# Tuning a minibinder against a LysR family transcriptional regulator

The target is a LysR family transcriptional regulator from Alphaproteobacteria.

Target sequence: MVPSFRQIRAFLAVARHLKFTRAAEELNVSQPTLTVQINQMEEALSVKLFDRNKRQVSLTPAGRNLIPLLERVLADMDEVMLASSDLALARRGTVRVAALPSVSARLLPVAMVRFKKSHPGIVVRVRDVVGEDIVALVKAEEVDFGVGIRLTPDRDIKVEDFVSDSICAFFPNGHPLETGPSILTMADCVAYPLILTGRNSSVRVLFERSMAREGVEVQVAAEANYMSTALGMVRAGLGVAVLPASAVDSGNAIGLGFKVIDAPWLSRRVGIVRKSGRSLPPVAELFIDALHEVAAGRPDANFTSARRPETRRG

Starting binder: MRFDFDDFSDDRDEHALMIALLERVYRRIRRRLRASGGDGADTARLRPQMRTVLRLLAMYTRALN

Computed backbone of the complex, before any changes:
């Protein structure tokens, strides 16, 4: 049995006031609660810290000897809480992240498994949400950061490029799209009835922007809120689904054909979304590093490490 | 923001944090003892503190295991 931080704070408060009533008031606890805390600390150390024989409270020699050490421990705790590299903060904490469903299904689990091996005491909590909800959660500080796309400018939000993701057409074996070009145009896709995701999804928003820019209209065969449902509709022959390339890695895409759609505005530039002017908790920075490492070491889907293409041309 | 002690889900986490903080205190006392050459006005005050820190470290280390 060893003293807790609560018991140590109780000890130091009584040592400052030498009156239990004043110390209890400072700590916002009842006097009986404070007495229990002091007794528990004395029991844990097997030593008396106070003499309490009468209406007076005084320190024992053991109590006096502990004060400067425990004061330094608590003062150093404040410094530790401010430092990004502190061992206790790096070993414990919660990272809260909001992410697009496709990122939550693919990149985050791989990063979480890797991160757990090196940081087993840190809990990562994922909220898989649609694009505008990510920005709102970051601004409200309900999550530490987001992994999503920037649909509209926002002065309170800083976005660091992370990865990009292609949008694909998914079709059954034997479909006419199978034998055509390896990369499709928008016109190739809209020749057939389409299975689209819900209007709040980033894929749907990007697809509708591309349709508007090219002046095309689409025949909607069905709408589905989940990629697995859309792929089931493709398998049943209802139409061609428009989904992110990351849907390839789901077991639901086995046996289906797919091709990238090359159209303006029809790619997802996924970024790390954080609130401007705020430092992230150290544990969140560590997890972002793990995300970048996974993205850099995994070129299998159309996820690529973020880089602006035009910086390469003169 | 402020670290909340009630967020410890396991006494082992609290013990590990205490050990890290006591090690910082230990290193501070050690440096001051070395700087004094064992002969300064601080030596009589610092030696009992060093013994106390080492005892606490041993207690928390045993509790962590």
């Amino acid at each position: 049995m060893v003293p807790s931080f609560r018991q140590i704070r109780a000890f130091l408060a009584v040592a400052r006031h030498l009156k239990f009533t004043r110390a209890a008031e400072e700590l916002n606890v009842s006097q009986p609660t404070l007495t229990v805390q002091i007794n528990q600390m004395e029991e844990a150390l097997s030593v008396k810290l106070f003499d309490r024989n009468k209406r007076q409270v005084s320190l024992t020699p053991a109590g006096r000897n502990l004060i400067p050490l425990l004061e330094r421990v608590l003062a150093d705790m404040d410094e530790v809480m401010l430092a990004s590299s502190d061992l206790a903060l790096a070993r414990r904490g919660t990272v809260r992240v909001a992410a697009l469903p496709s990122v939550s299904a693919r990149l985050l689990p791989v990063a979480m498994v890797r991160f757990k091996k090196s940081h087993p005491g840190i809990v990562v909590r994922v909220r898989d949400v649609v694009g505008e909800d990510i920005v709102a959660l970051v601004k409200a500080e309900e999550v530490d950061f987001g992994v999503g796309i920037r649909l509209t400018p926002d002065r309170d939000i800083k976005v660091e490029d992370f990865v990009s993701d292609s949008i694909c057409a998914f079709f059954p074996n034997g479909h006419p799209l199978e034998t055509g070009p390896s990369i499709l145009t928008m016109a190739d896709c809209v020749a057939y009835p389409l299975i689209l995701t819900g209007r709040n999804s980033s894929v749907r928003v990007l697809f509708e922007r591309s349709m508007a820019r090219e002046g095309v209209e689409v025949q909607v065969a069905a709408e589905a809120n989940y990629m697995s449902t859309a792929l089931g509709m493709v398998r049943a022959g209802l139409g061609v689904a428009v989904l992110p390339a990351s849907a390839v890695d789901s077991g639901n895409a086995i046996g289906l054909g797919f091709k990238v759609i090359d159209a303006p505005w029809l790619s997802r530039r996924v970024g790390i979304v954080r609130k401007s002017g705020r430092s992230l908790p150290p544990v969140a920075e560590l997890f972002i590093d793990a995300l970048h490492e996974v993205a850099a070491g995994r070129p299998d889907a159309n996820f690529t490490s973020a880089r602006r293409p035009e910086t390469r041309r003169g | 923001m402020r670290f909340d002690f009630d967020d410890f889900s396991d006494d082992r986490d609290e013990h590990a944090l205490m050990i890290a903080l006591l090690e910082r205190v230990y290193r501070r006392i050690r440096r001051r003892l070395r700087a004094s050459g064992g002969d300064g006005a601080d030596t009589a005050r610092l030696r009992p503190q060093m013994r106390t820190v080492l005892r606490l470290l041993a207690m928390y280390t045993r509790a962590l295991n």

All structures and binding effects here come from a prediction model, not from bench experiments.

## 1. F3W + F5W + E23R

This variant brings a predicted gain and becomes the running best. In the binder's N-terminal loop, F3 has no lasting contact, whereas W3 lies against target M77, D78 and M81. W5 keeps the old contacts with target F5 and R9 and adds L74 and M77. On helix 1, R23 forms a new salt bridge to target E293, while the repositioned binder's D13 stops resting on target R92. Larger rings plausibly cover more greasy surface, but no substitution can be credited alone.

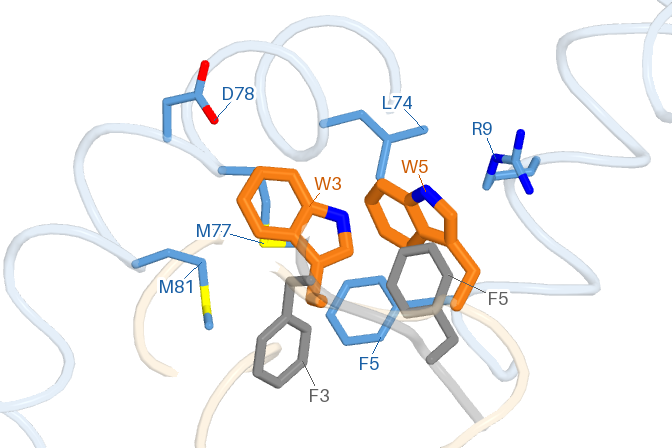
F5W and F3W near target F5, R9, M77 and M81, with the old binder overlaid on the new pose: old side chains gray, new ones orange, target residues blue. These views use one predicted model apiece and draw its polar contacts as dashes; some don't hold up in repeat predictions, and the text doesn't count them.

## 2. W3F + W5P + R30A

Computed binding stays level, so the running best stands. Binder F3 retains only target M77, P5 merely grazes target R6 and R9, and A30 gives up the arginine's contacts with target E160 and H292. The binder also moves. These losses don't explain the tie, which cautions against calling either tryptophan essential.

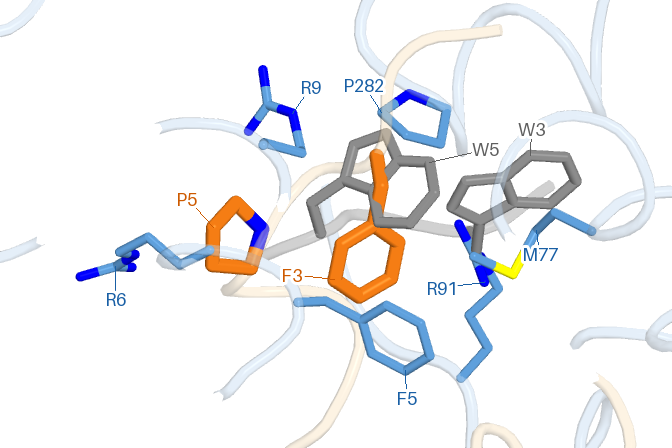
W3F and W5P, overlaid, near target F5, R6, R9 and M77.

## 3. M18I

M18I is predicted to weaken binding and is dropped. From helix 1, methionine reaches target F5, I8 and V73, while isoleucine meets only F5. This pocket seems to suit a long, flexible side chain better than a shorter, branched one.

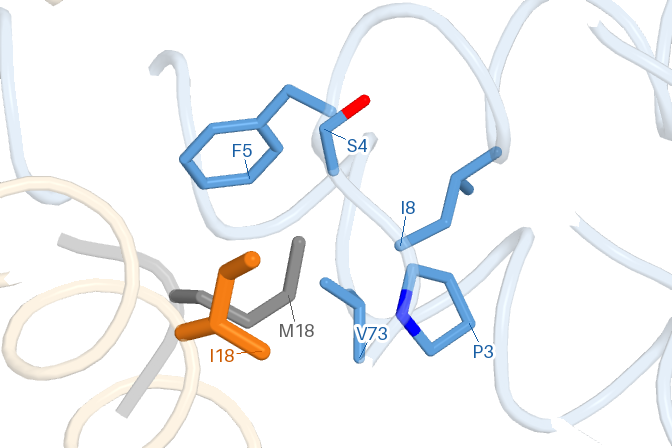
M18I beside target F5, I8 and V73.

## 4. M1S

This substitution is predicted to be harmless, but is not kept. The binder's first residue goes from no persistent contact to brushing target R9, so it probably contributes little either way.

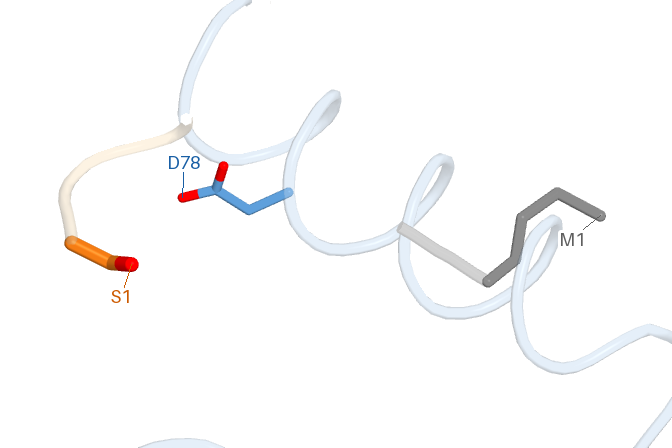
M1S, overlaid, with target D78.

## 5. L57M

Computed binding hardly moves, and L57 stays. This helix 2 leucine only skims target E293, and methionine finds no regular partner, so little appears to be at stake.

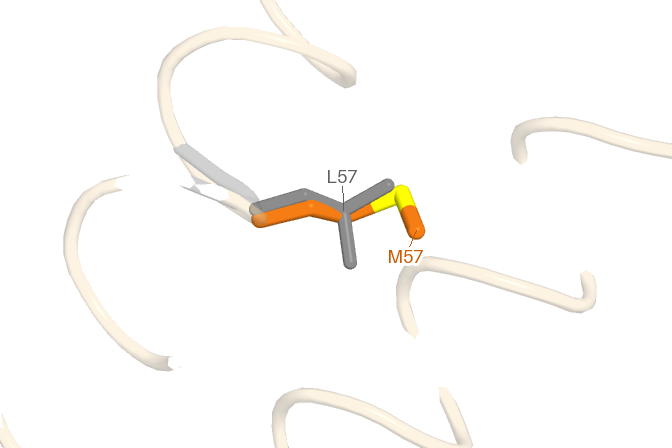
L57M, overlaid, with no target residue close enough to draw.

## 6. V25L + R31P + M59I

The combination underperforms in silico and is set aside. On helix 1, L25 keeps target R72 and trades V73 for L69. On helix 2, I59 keeps target V2 but loses L45. Binder position 31 makes no lasting contact either way, though proline can disrupt a helix. That disruption or the lost L45 contact could be responsible, but the effects can't be separated.

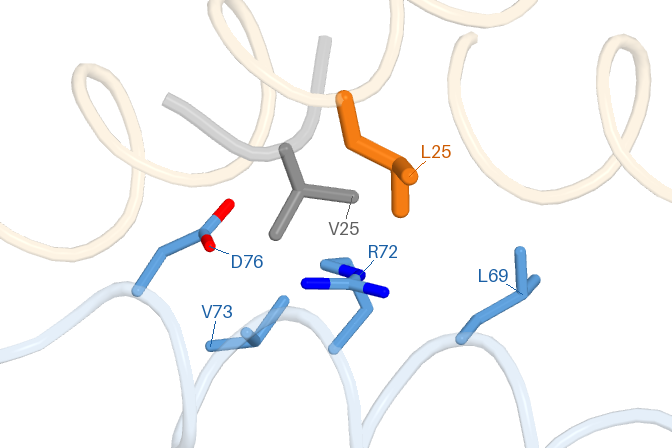
V25L among target L69, R72, V73 and D76.

## 7. Y26L

Y26L makes no real predicted difference and is not adopted. The helix 1 tyrosine leans on target H292 and leucine does not, which suggests that this contact is dispensable.

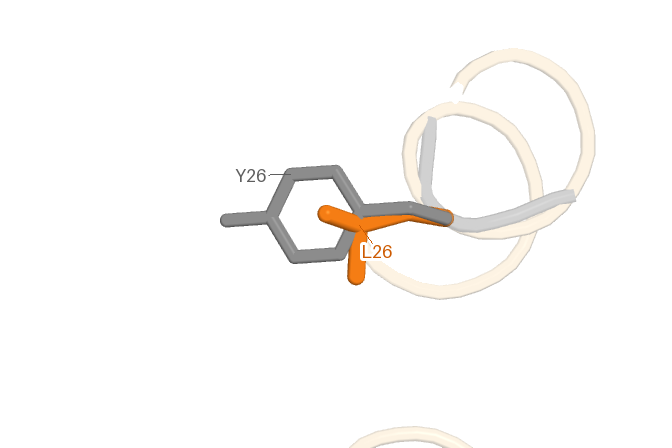
Y26L, overlaid, with no target residue in drawing range.

## 8. R27N

The prediction is again neutral, leaving the running best unchanged. Neutral asparagine cannot replace the salt bridge from binder R27 on helix 1 to target D289. Exposed charge pairs compete with water and often add little, which may apply here.

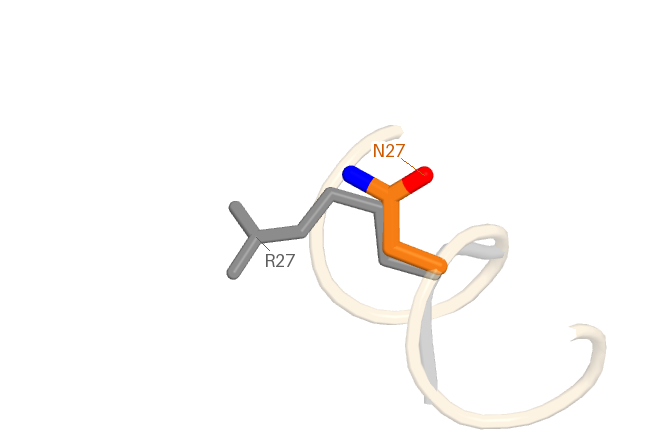
R27N, overlaid, with no target residue near enough to show.

## 9. L22G

Computed binding goes down sharply, and L22 is retained. The leucine has only a glancing contact with target V73, too little to explain the drop. Glycine more likely destabilizes helix 1 or leaves a cavity in the binder itself.

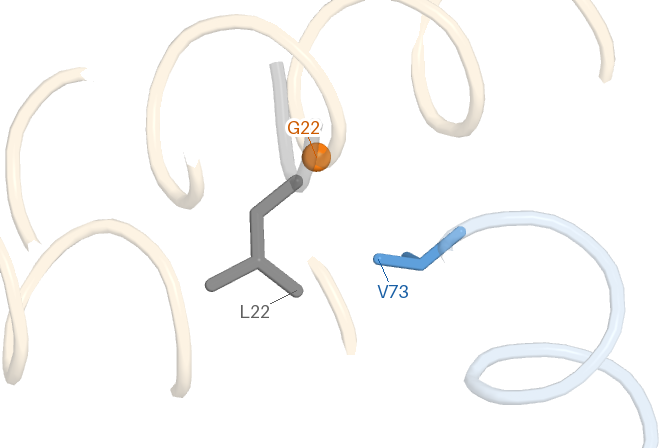
L22G next to target V73.

## 10. L21F + Y26T + A63E

The result is a large predicted loss, and the variant is discarded. Binder L21 nestles among target F5, V73, D76, M77 and V80, whereas F21 loses F5 and V73. T26 lets go of target H292, and E63 stays on target V2 while hydrogen bonding to the M1 backbone. As the binder shifts, its R24 loses salt bridges to target D76 and E79, and its L17 leaves target F5. A rigid ring fitting poorly at position 21 is a reasonable suspect, though it is not tested alone.

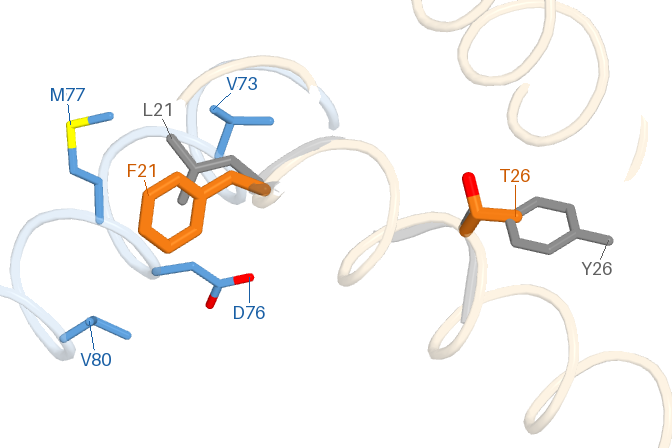
L21F and Y26T, overlaid, with target V73, D76, M77 and V80.

## 11. M1I + E14L + A63M

This set is predicted to be harmful and is not carried forward. Binder I1 stays unengaged, and M63 touches target V2 as alanine does. On helix 1, L14 keeps target F5 but loses S4 and glutamate's hydrogen bond to the F5 backbone, which a hydrocarbon side chain cannot make. That may contribute, along with the departure of binder W3, F8 and V53 from target M77, F5 and L69, respectively.

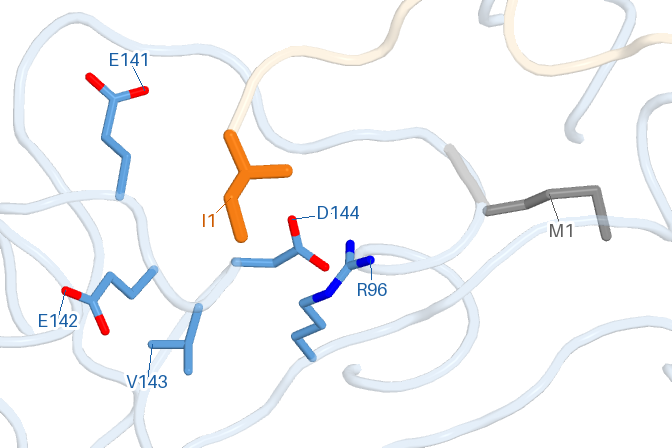
M1I, overlaid, near target R96, E141, E142 and D144.

## 12. Y60E

Y60E is predicted to weaken binding severely and is rejected. The helix 2 tyrosine covers target V2 and P3 and hydrogen bonds to the P3 backbone. With glutamate, the binder cannot be placed reliably at all. A charged group is presumably a poor substitute for a ring on this nonpolar patch.

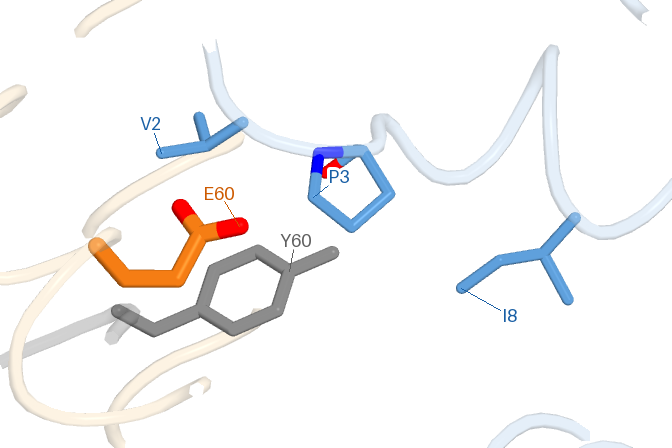
Y60E by target V2, P3 and I8.

## 13. E14W

E14W outperforms the running best in silico and replaces it. Tryptophan keeps target S4 and F5, adds I8, and hydrogen bonds to the target backbone at P3 instead of F5. Its indole offers both a broad nonpolar face and a hydrogen bond donor, which may be why it suits this site. The binder's loop also resettles: W3 gains target F5, while W5 leaves target F5, L74 and M77 for R6.

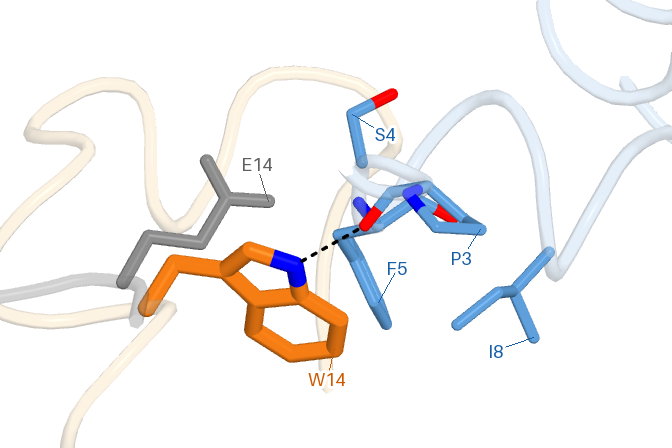
E14W against target P3, S4, F5 and I8.

## 14. V25L

On its own, V25L is predicted to be helpful, and it joins the running best. Valine here touches only target R72, while the longer leucine also reaches L69. Leucine is also the better helix former. The loss in variant 6 therefore probably comes from R31P or M59I, although that binder also lacks W14.

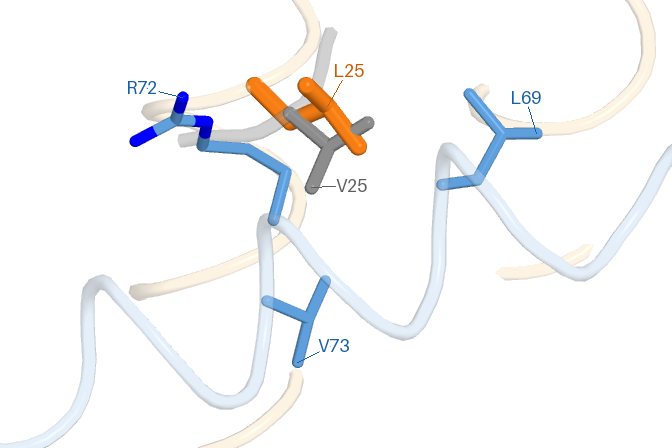
V25L beside target L69, R72 and V73.

## 15. W14E + H15N + A16L

Computed binding goes down, so the running best holds. Binder E14 gives up target I8 and moves its hydrogen bond back from P3 to F5. N15 only grazes target V2, where histidine sits snugly, and L16 picks up target S118. The binder's loop loses backbone hydrogen bonds to target R6 and R9. Undoing the predicted gain of variant 13 is a likely cause, with the other substitutions' shares unknown.

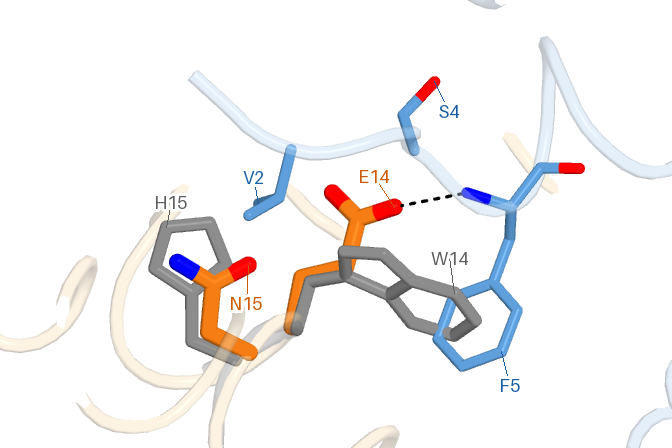
W14E and H15N, overlaid, near target V2, S4 and F5.

## 16. S9E + W14E + M18I

This variant underperforms badly in silico and is dropped. Binder loop position 9 has no persistent partner before or after. E14 again loses target I8, and I18 exchanges target I8 and V73 for F5. Neither position now covers I8, and the two setbacks, consistent with variants 3 and 13, probably add up.

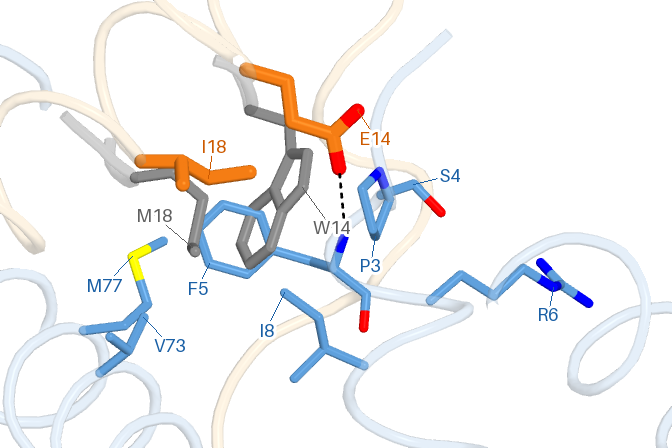
W14E and M18I around target P3, F5, I8 and V73.

## What this target wants

The overall best is variant 14, carrying F3W + F5W + E14W + E23R + V25L. It has a confidently modelled interface and a large predicted gain over the start.

Final binder: MRWDWDDFSDDRDWHALMIALLRRLYRRIRRRLRASGGDGADTARLRPQMRTVLRLLAMYTRALN

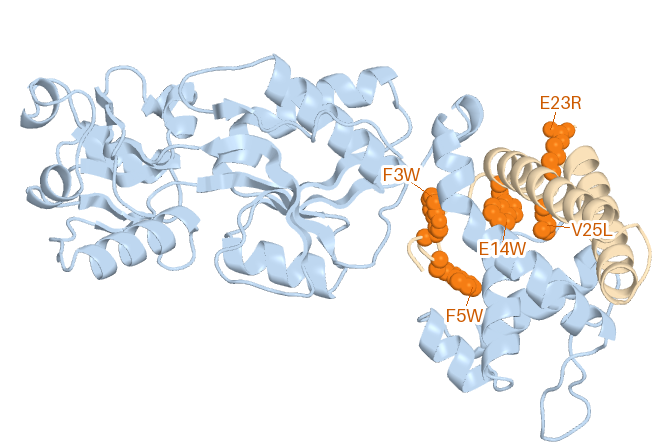
The whole final complex, with the target pale blue, the binder pale orange and side chains that differ from the start as orange spheres.

The predictions favor hydrophobic coverage of the target's N-terminal residues V2 to I8 and its helical face from L69 to M81. On the binder, that means rings that can also hydrogen bond at W14 and Y60, a long flexible chain at M18, and leucine at L25. L21 and M59 also look worth keeping, though they change only in combinations. Around this core, binder R24 and R28 pair with target D76, and R24 also with E79.

Binder W3 and W5 make broad contacts, but the evidence that they are needed is mixed, and R23's salt bridge is absent from the final model. Binder positions 1, 26, 27 and 57 tolerate the single substitutions tried.

The predictions argue against isoleucine at binder position 18, glutamate at 60 or in place of W14, and glycine at 22, which seems to support the fold. Phenylalanine at 21 and proline at 31 are also suspect, on weaker evidence.